# Reading the interface between a minibinder and a RimJ/RimL acetyltransferase

The target is a RimJ/RimL family protein N-acetyltransferase from Nevskiaceae, possibly one domain of it: MLLSALRTPRLPGAFKYTLDDGLPILVRPVRPEDAPRLREGFRRMSQLARRRRLPGIDPGATELSDEVLRRLTGGDGINHVAWGALDIEKPDEPGVGVARYIRINGEPDAADVAIVIADEYQGRGAGFVLQACLHLCAHANGIRRFYYDVASDNERILRHLKLLGAQHAGRADNIDRLVMPVYHRAWDVPDGNDIARRFAAVFRRLQRVEALTG

The starting design was a 71-residue minibinder: MSLEEKVEKVLEYLFRKQRDKIKEMDKSGDKFSMLEPIDFDGYRAYFFKYNDNVYLLFVNLDTGEEHVFSV

This is the structural model for those sequences.
Amino acid sequence: MLLSALRTPRLPGAFKYTLDDGLPILVRPVRPEDAPRLREGFRRMSQLARRRRLPGIDPGATELSDEVLRRLTGGDGINHVAWGALDIEKPDEPGVGVARYIRINGEPDAADVAIVIADEYQGRGAGFVLQACLHLCAHANGIRRFYYDVASDNERILRHLKLLGAQHAGRADNIDRLVMPVYHRAWDVPDGNDIARRFAAVFRRLQRVEALTG
Amino acid sequence: MSLEEKVEKVLEYLFRKQRDKIKEMDKSGDKFSMLEPIDFDGYRAYFFKYNDNVYLLFVNLDTGEEHVFSV
């Protein structure tokens, strides 16, 4: 056994991940050259999804401006972090989804989170992978709490986030605000339900590296 | 069942059954500490901390082959 030869798990610039249903995705930080993908992905979204998932965007807009695209693809890796998932089998499509956090001004240990999964990819586990990337980056950047703003009538997403450990933090204007701890290790994730166990399994896989023995 | 699947099953079991011990091990200043080994599906699994890192060693009980993972 050669412990000195072990590779420490890293979230490098890109990695492959096979979802539980067999779909292979490429997971990486969003880059400036992704602007066309974000533009097309936004164009395909329903109006409701646009309003819920892209705060600060004109609710009636059907196109993202170049200024907005520059902001969405210009994360600094510290205060604004965005990870995207691409379907390896469909390279010409805009992608599977994007998750981002933005550190809250005046609250250095907290960030707002937004996650968008394209309709045809929902419910297949890609959200867990993107969320885990955010947790690992946020923890490294000193963030300890994630906030989610969710439409009050979106009972499925509210329940899902609560199963992952989120707690209610407030409500205004038919938006529920939830707060979740930023997890670092898989054993920090709640273990009392199947949704949380699936999320913890993603952490285990992202952090696990086999050493060569011999 | 593949080795990857067996490793996942063992980690899931340990994280559910020995979560508090793992958290204590992870945060301790000890150079080395280890949970009691467990046997699963032809392997013996050793979950341990060495320096600042946590590892899982899988030993095939039939062949003696070893697989070590950082966790």
């Amino acid at each position: 056994m050669l412990l000195s030869a072990l590779r420490t798990p890293r979230l490098p610039g890109a990695f492959k991940y096979t979802l539980d249903d067999g779909l292979p995705i490429l997971v990486r930080p969003v880059r400036p050259e992704d602007a066309p993908r974000l533009r097309e992905g936004f164009r395909r979204m329903s109006q409701l999804a646009r309003r819920r998932r892209l705060p600060g965007i004109d609710p009636g807009a059907t196109e993202l401006s170049d200024e907005v695209l520059r902001r969405l693809t210009g994360g600094d890796g510290i205060n604004h972090v965005a990870w995207g998932a691409l379907d390896i089998e469909k390279p010409d499509e805009p992608g599977v989804g994007v998750a981002r956090y933005i550190r809250i001004n005046g609250e250095p240990d907290a960030a707002d989170v937004a996650i968008v999964i394209a309709d045809e990819y929902q419910g297949r586990g890609a959200g867990f992978v993107l969320q885990a990337c955010l947790h690992l980056c946020a923890h490294a950047n000193g963030i300890r709490r994630f906030y989610y703003d969710v439409a009050s009538d979106n009972e499925r997403i509210l329940r899902h986030l609560k199963l992952l450990g989120a707690q209610h933090a407030g409500r205004a204007d038919n938006i529920d605000r939830l707060v979740m701890p930023v997890y670092h290790r898989a054993w920090d994730v709640p273990d009392g339900n199947d949704i949380a166990r699936r999320f913890a399994a993603v952490f285990r896989r992202l952090q696990r590296v086999e050493a060569l023995t011999g | 069942m593949s080795l990857e699947e067996k490793v996942e099953k063992v980690l899931e079991y340990l994280f559910r059954k020995q979560r508090d011990k793992i958290k204590e091990m992870d945060k301790s200043g000890d150079k080395f500490s280890m949970l009691e080994p467990i046997d699963f599906d032809g392997y013996r699994a050793y979950f341990f901390k060495y320096n600042d890192n946590v590892y899982l060693l899988f030993v095939n009980l039939d062949t003696g082959e070893e697989h070590v993972f950082s966790v």

The site joined the two ends of the target chain. The binder's helix 1 lay against target Trp187, Arg204 and Arg208. Its sheet covered the target's N-terminal Met1, Leu3 and Leu6, while strand 5 paired with the target backbone at Val209 and Ala211.

All structures and binding changes described here came from computer prediction, and none was measured. Each mutant was built from, and compared with, the best design so far, called the baseline.

## Strand 5 and helix 1

The first mutant, F69H, replaced a binder phenylalanine on strand 5 that rested against target Arg208 and Glu210. Predicted binding was essentially unchanged. His69 only grazed Arg208, and binder Val68 lost its backbone hydrogen bond to target Ala211, though new contacts appeared elsewhere. Close packing at position 69 seemed dispensable, and the starting design remained the baseline.

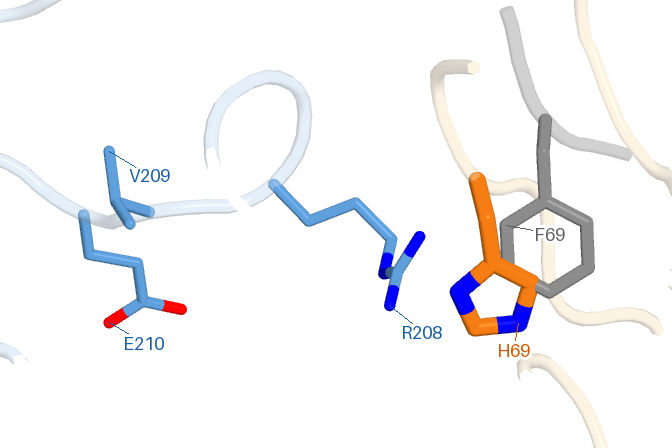
F69H beside target Arg208, Val209 and Glu210, with the old side chain in gray, the new one in orange and target residues in blue. Each close-up shows one of several predicted models, with close polar atoms joined by dashes; the text goes by what most predictions agree on, which may be fewer bonds.

On helix 1, L11H altered a leucine that lay against target Arg204 and Arg208. Computed binding held level. His11 still touched Arg204 and now hydrogen-bonded to Arg208, perhaps trading a nonpolar contact for a polar one of similar worth. The mutation was not kept.

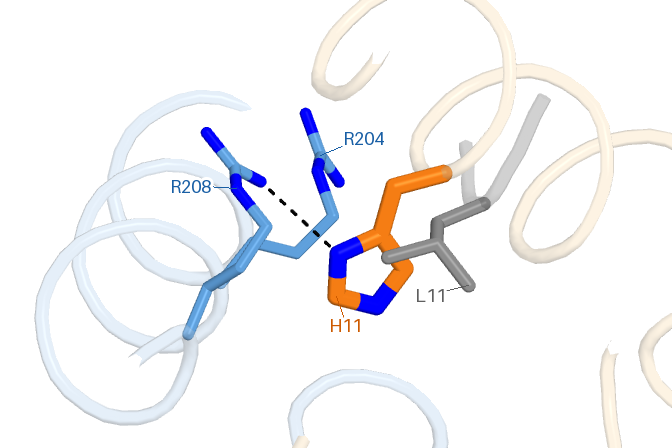
L11H with target Arg204 and Arg208.

Binder Val68 touched target Met1 and Leu6 and paired its backbone with Ala211. Lengthening it, in V68L, made no real difference in silico. Leu68 kept the backbone bond and the Leu6 contact, and leaned on Ala211 instead of Met1. Either aliphatic side chain apparently sufficed, and valine stayed.

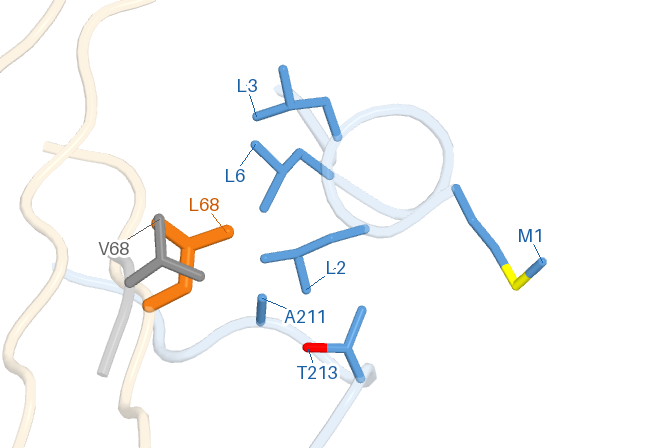
V68L among target Met1, Leu3, Leu6, Ala211 and Thr213.

L3K put a lysine in place of the binder's own Leu3, a helix 1 residue with no consistent target contact. Predicted binding was weaker, and the mutation was dropped. The model could not place this mutant reliably, so contacts offered no explanation. The leucine may have supported the binder's fold.

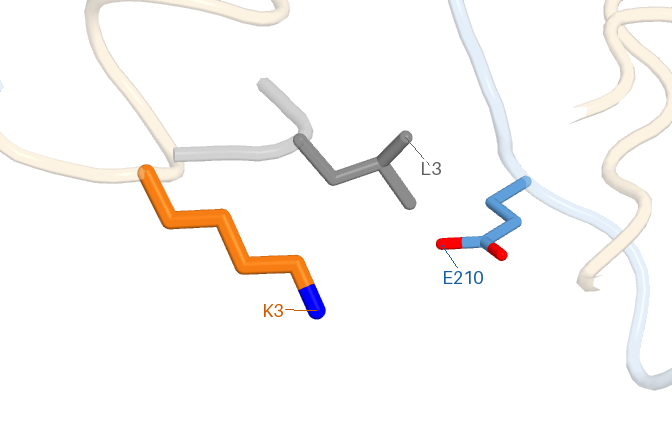
L3K, laid onto the earlier design's pose, with target Glu210.

## The sheet and the target's N-terminus

L57G removed the side chain of a strand 4 leucine that touched target Met1. The mutant performed like the baseline in silico and was not adopted. Gly57 made no lasting target contact, which suggested that reaching Met1 contributed little.

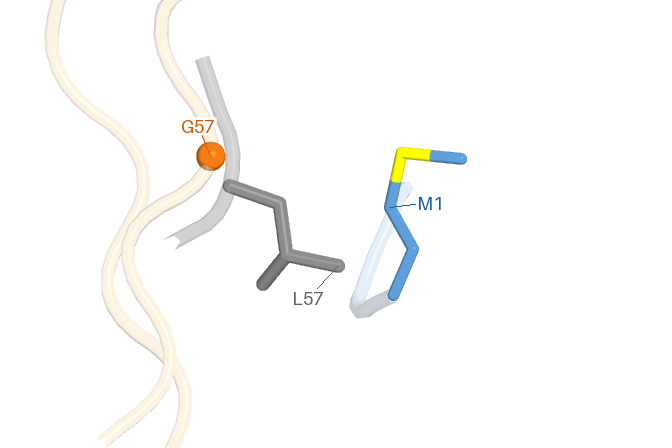
L57G near target Met1.

On strand 3, binder Tyr50 sat against target Leu3, and Y50R exchanged it for arginine. Computed binding barely moved. Arg50 also rested on Leu3, probably using the nonpolar stem of its side chain in place of the ring. The baseline kept its tyrosine.

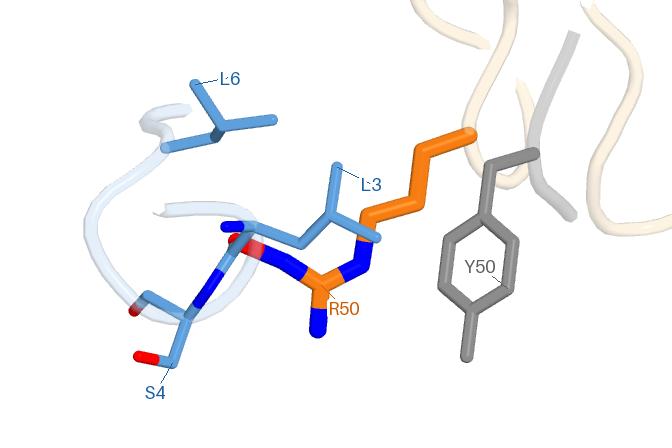
Y50R with target Leu3, Ser4 and Leu6.

E66M changed a strand 5 glutamate that only brushed target Met1. Predicted binding stayed where it was. Met66 found no stable partner on the target, so the added hydrophobicity presumably went unused, and the mutation was set aside.

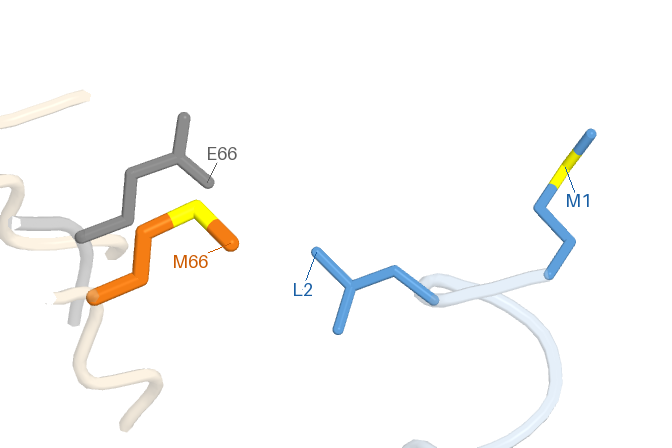
E66M near target Met1 and Leu2.

Y50M returned to the binder tyrosine over target Leu3, this time with methionine. The mutant matched the baseline in silico and did not replace it. Met50 preserved the Leu3 contact. Since tyrosine, arginine and methionine all fared alike, this position seemed indifferent to the kind of long side chain it carried.

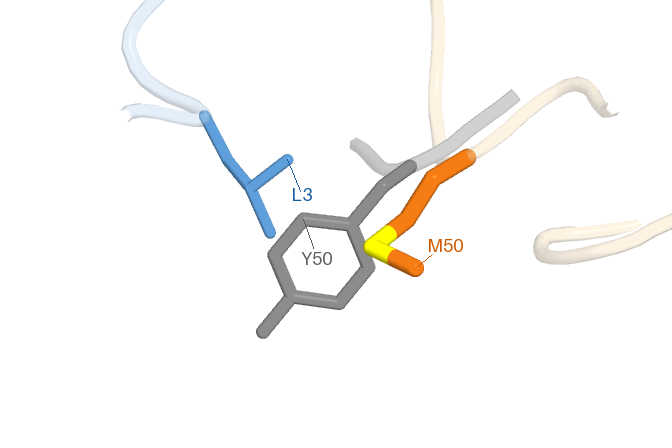
Y50M against target Leu3.

## Helix 1 and strand 4

K23V shortened a helix 1 lysine that lay along target Trp187. Computed binding showed no clear shift. Val23 hardly reached the tryptophan, implying that the lysine's contact was a minor one. Binder Asp26 gained a hydrogen bond to Trp187, as it had in several earlier mutants without any predicted benefit. Lys23 was retained.

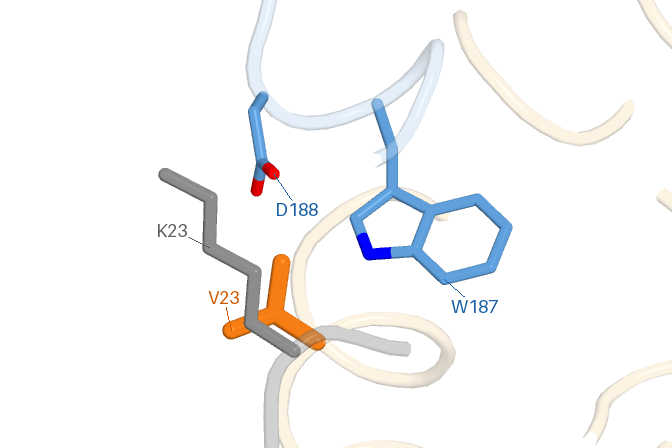
K23V beside target Trp187 and Asp188.

Binder Glu12, also on helix 1, skimmed target Arg197 and Arg204 before E12I made it nonpolar. The mutant was on a par with the baseline in silico. Ile12 only skimmed Arg204 in turn, so the position was probably too peripheral for its charge to matter. This mutation was also left behind.

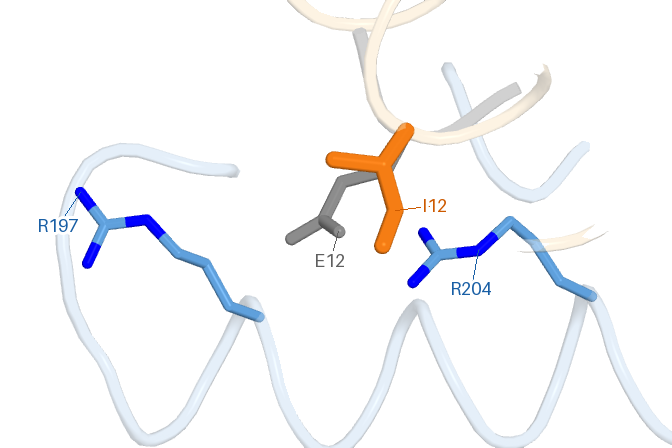
E12I near target Arg197 and Arg204.

L57I swapped the binder leucine touching target Met1 for its branched isomer. Predicted binding was about the same, and the starting design still stood. Like glycine, Ile57 had no regular contact with the target, again suggesting that Met1 offered little to hold on to.

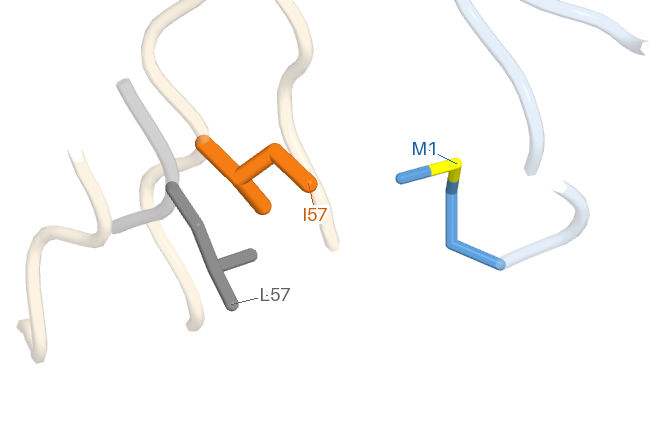
L57I near target Met1.

V54F placed an aromatic ring on strand 4, where a valine had touched target Trp187. Computed binding went up sharply. Phe54 kept the Trp187 contact and extended to target Arg185. A broad, flat ring can cover both a tryptophan and the stem of an arginine, so the gain likely came from burying surface that valine was too short to reach. Binder Asp26 hydrogen-bonded to Trp187 here too, though it also came close to the like-charged target Asp188. The V54F mutant became the baseline.

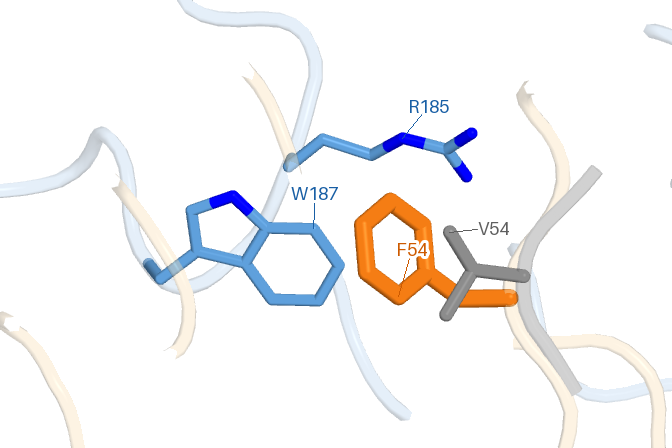
V54F with target Arg185 and Trp187.

Binder Glu8 on helix 1 formed salt bridges with target Arg204 and Arg208, and E8N replaced it with a shorter, neutral asparagine. The mutant underperformed in silico by a wide margin and was discarded. No trustworthy pose emerged, so new contacts could not be read. The likeliest inference was that a carboxylate between these arginines helped fix the helix in place.

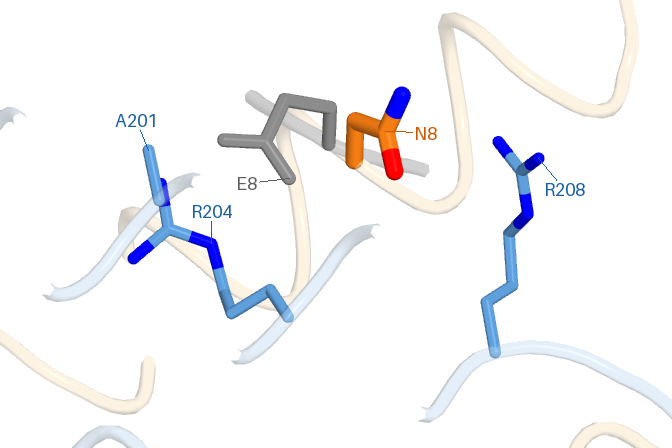
E8N with target Ala201, Arg204 and Arg208.

## Around the target's Ala186 and Trp187

The next mutant combined L11F, F15L and Y55F. In the baseline, binder Leu11 touched target Arg208, and Phe15 contacted target Ala186, Trp187 and Arg204. Binder Tyr55, on strand 4, lay against target Leu3 and hydrogen-bonded to its backbone. Predicted binding was much stronger, and all three mutations were carried forward.

Phe11 now reached target Ala186 and Arg204, Leu15 stayed on Ala186 and Trp187, and Phe55 settled against target Leu6. Binder Glu4 lost its salt bridge to target Arg208. Positions 11 and 15 lie a helical turn apart, so moving the ring from one to the other may have improved their joint fit. This mutant alone could not show which mutation deserved the credit.

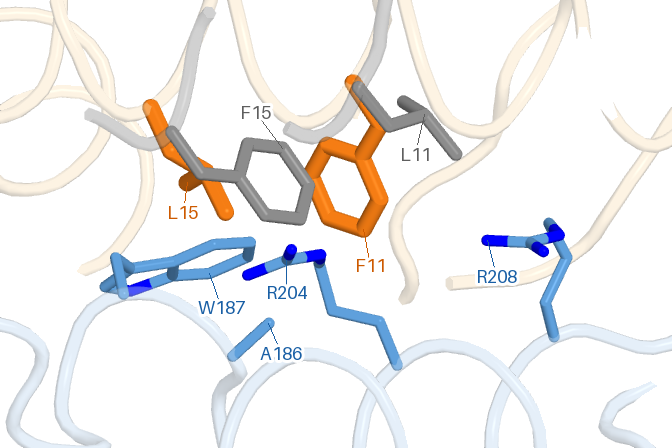
L11F and F15L with target Ala186, Trp187, Arg204 and Arg208.

F11L restored leucine at binder position 11, where phenylalanine contacted target Ala186 and Arg204, and left Leu15 and Phe55 in place. Computed binding fell steeply. Leu11 touched only Arg204, and binder Leu15 lost its contact with Ala186 as well. Alanine's small side chain leaves room that a large ring can plausibly fill and that leucines at both positions could not. Phe11 was kept, as it mattered in this background, although it was never tested alongside the original Phe15.

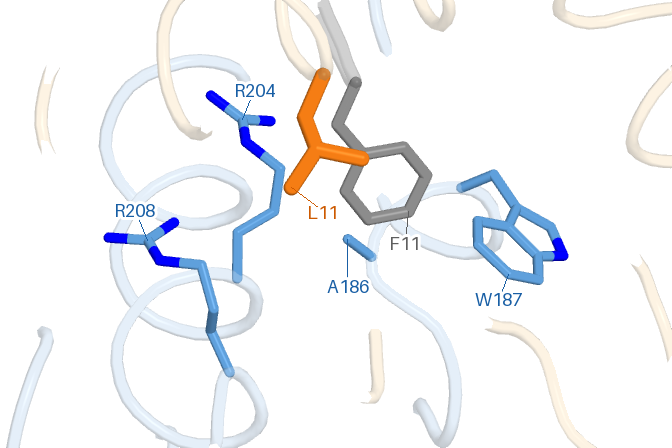
F11L with target Ala186, Trp187, Arg204 and Arg208.

L15Y, D26V and F69I were then made together. Binder Leu15 had rested on target Ala186 and Trp187, and Phe69 on target Arg208 and Glu210. Binder Asp26 had lain against target Arg185 and Trp187, with a salt bridge to the former and a hydrogen bond to the latter, close to the like-charged Asp188. Predicted binding was far weaker, and none of the mutations was retained.

The model found no convincing arrangement for this complex. Tyr15 may have crowded the binder's Phe11, or Val26 may have given up useful polar bonds, and Ile69 could not be cleared either. The individual effects could not be separated.

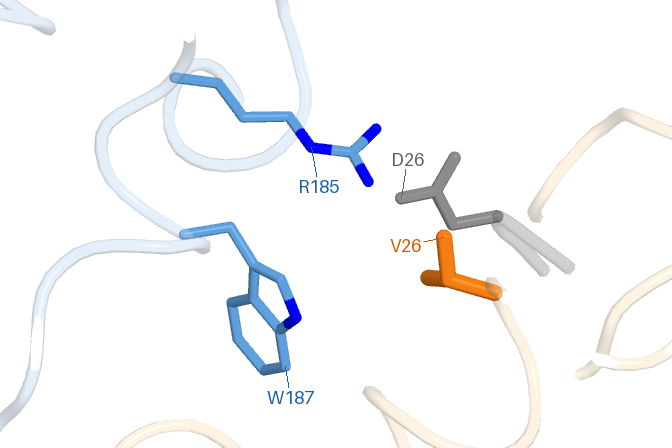
D26V with target Arg185 and Trp187.

## Strand 5 beside the target's Val209

S70Q lengthened a binder serine that hydrogen-bonded to the backbone of target Val209 through both its own backbone and its side chain. The mutant outperformed the baseline in silico and replaced it. Gln70 kept the backbone pairing and gave up the side-chain bond, reaching across to target Leu6, Thr8 and Pro9. Contact with that N-terminal loop probably outweighed the lost bond and some packing lost elsewhere.

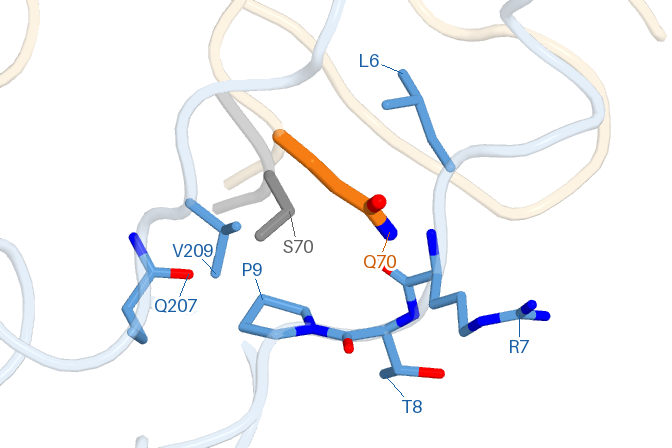
S70Q with target Leu6, Thr8, Pro9 and Val209.

## The resulting complex

The best design carried L11F, F15L, V54F, Y55F and S70Q. Its modelled interface was confident, and its predicted binding was far stronger than that of the starting design.

Its sequence was: MSLEEKVEKVFEYLLRKQRDKIKEMDKSGDKFSMLEPIDFDGYRAYFFKYNDNFFLLFVNLDTGEEHVFQV

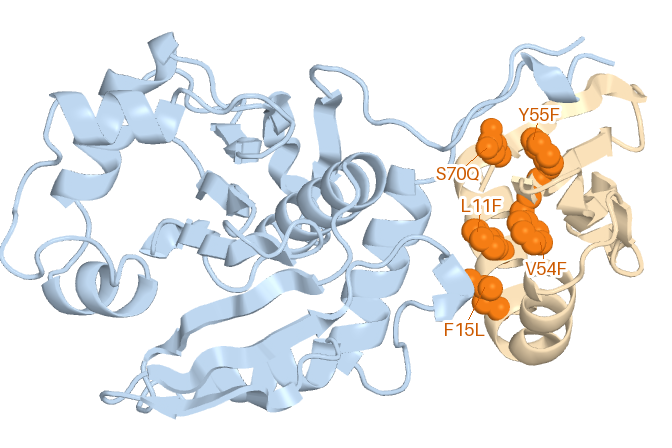
The whole final complex, with the target in pale blue, the binder in pale orange and side chains that differ from the start as orange spheres.

## What this target wants from a binder

The predictions favored large aromatic side chains around the target's Arg185, Ala186 and Trp187. Binder Phe54 spanned Arg185 and Trp187, while Phe11, with leucine beside it at position 15, covered Ala186 and Arg204. They also favored an acid at binder position 8, between target Arg204 and Arg208, and a glutamine at position 70, long enough to reach target Leu6, Thr8 and Pro9 while strand 5 stayed paired with the target. Binder Leu15 and Phe55 belonged to the best design, but their separate contributions were not established.

The changes to avoid, by these predictions, were asparagine at binder position 8, leucine at both 11 and 15, lysine at 3, and the combination of Tyr15, Val26 and Ile69. The single mutations tried at binder positions 12, 23, 50, 57, 66, 68 and 69 left computed binding about the same, so those positions appeared tolerant and offered little gain.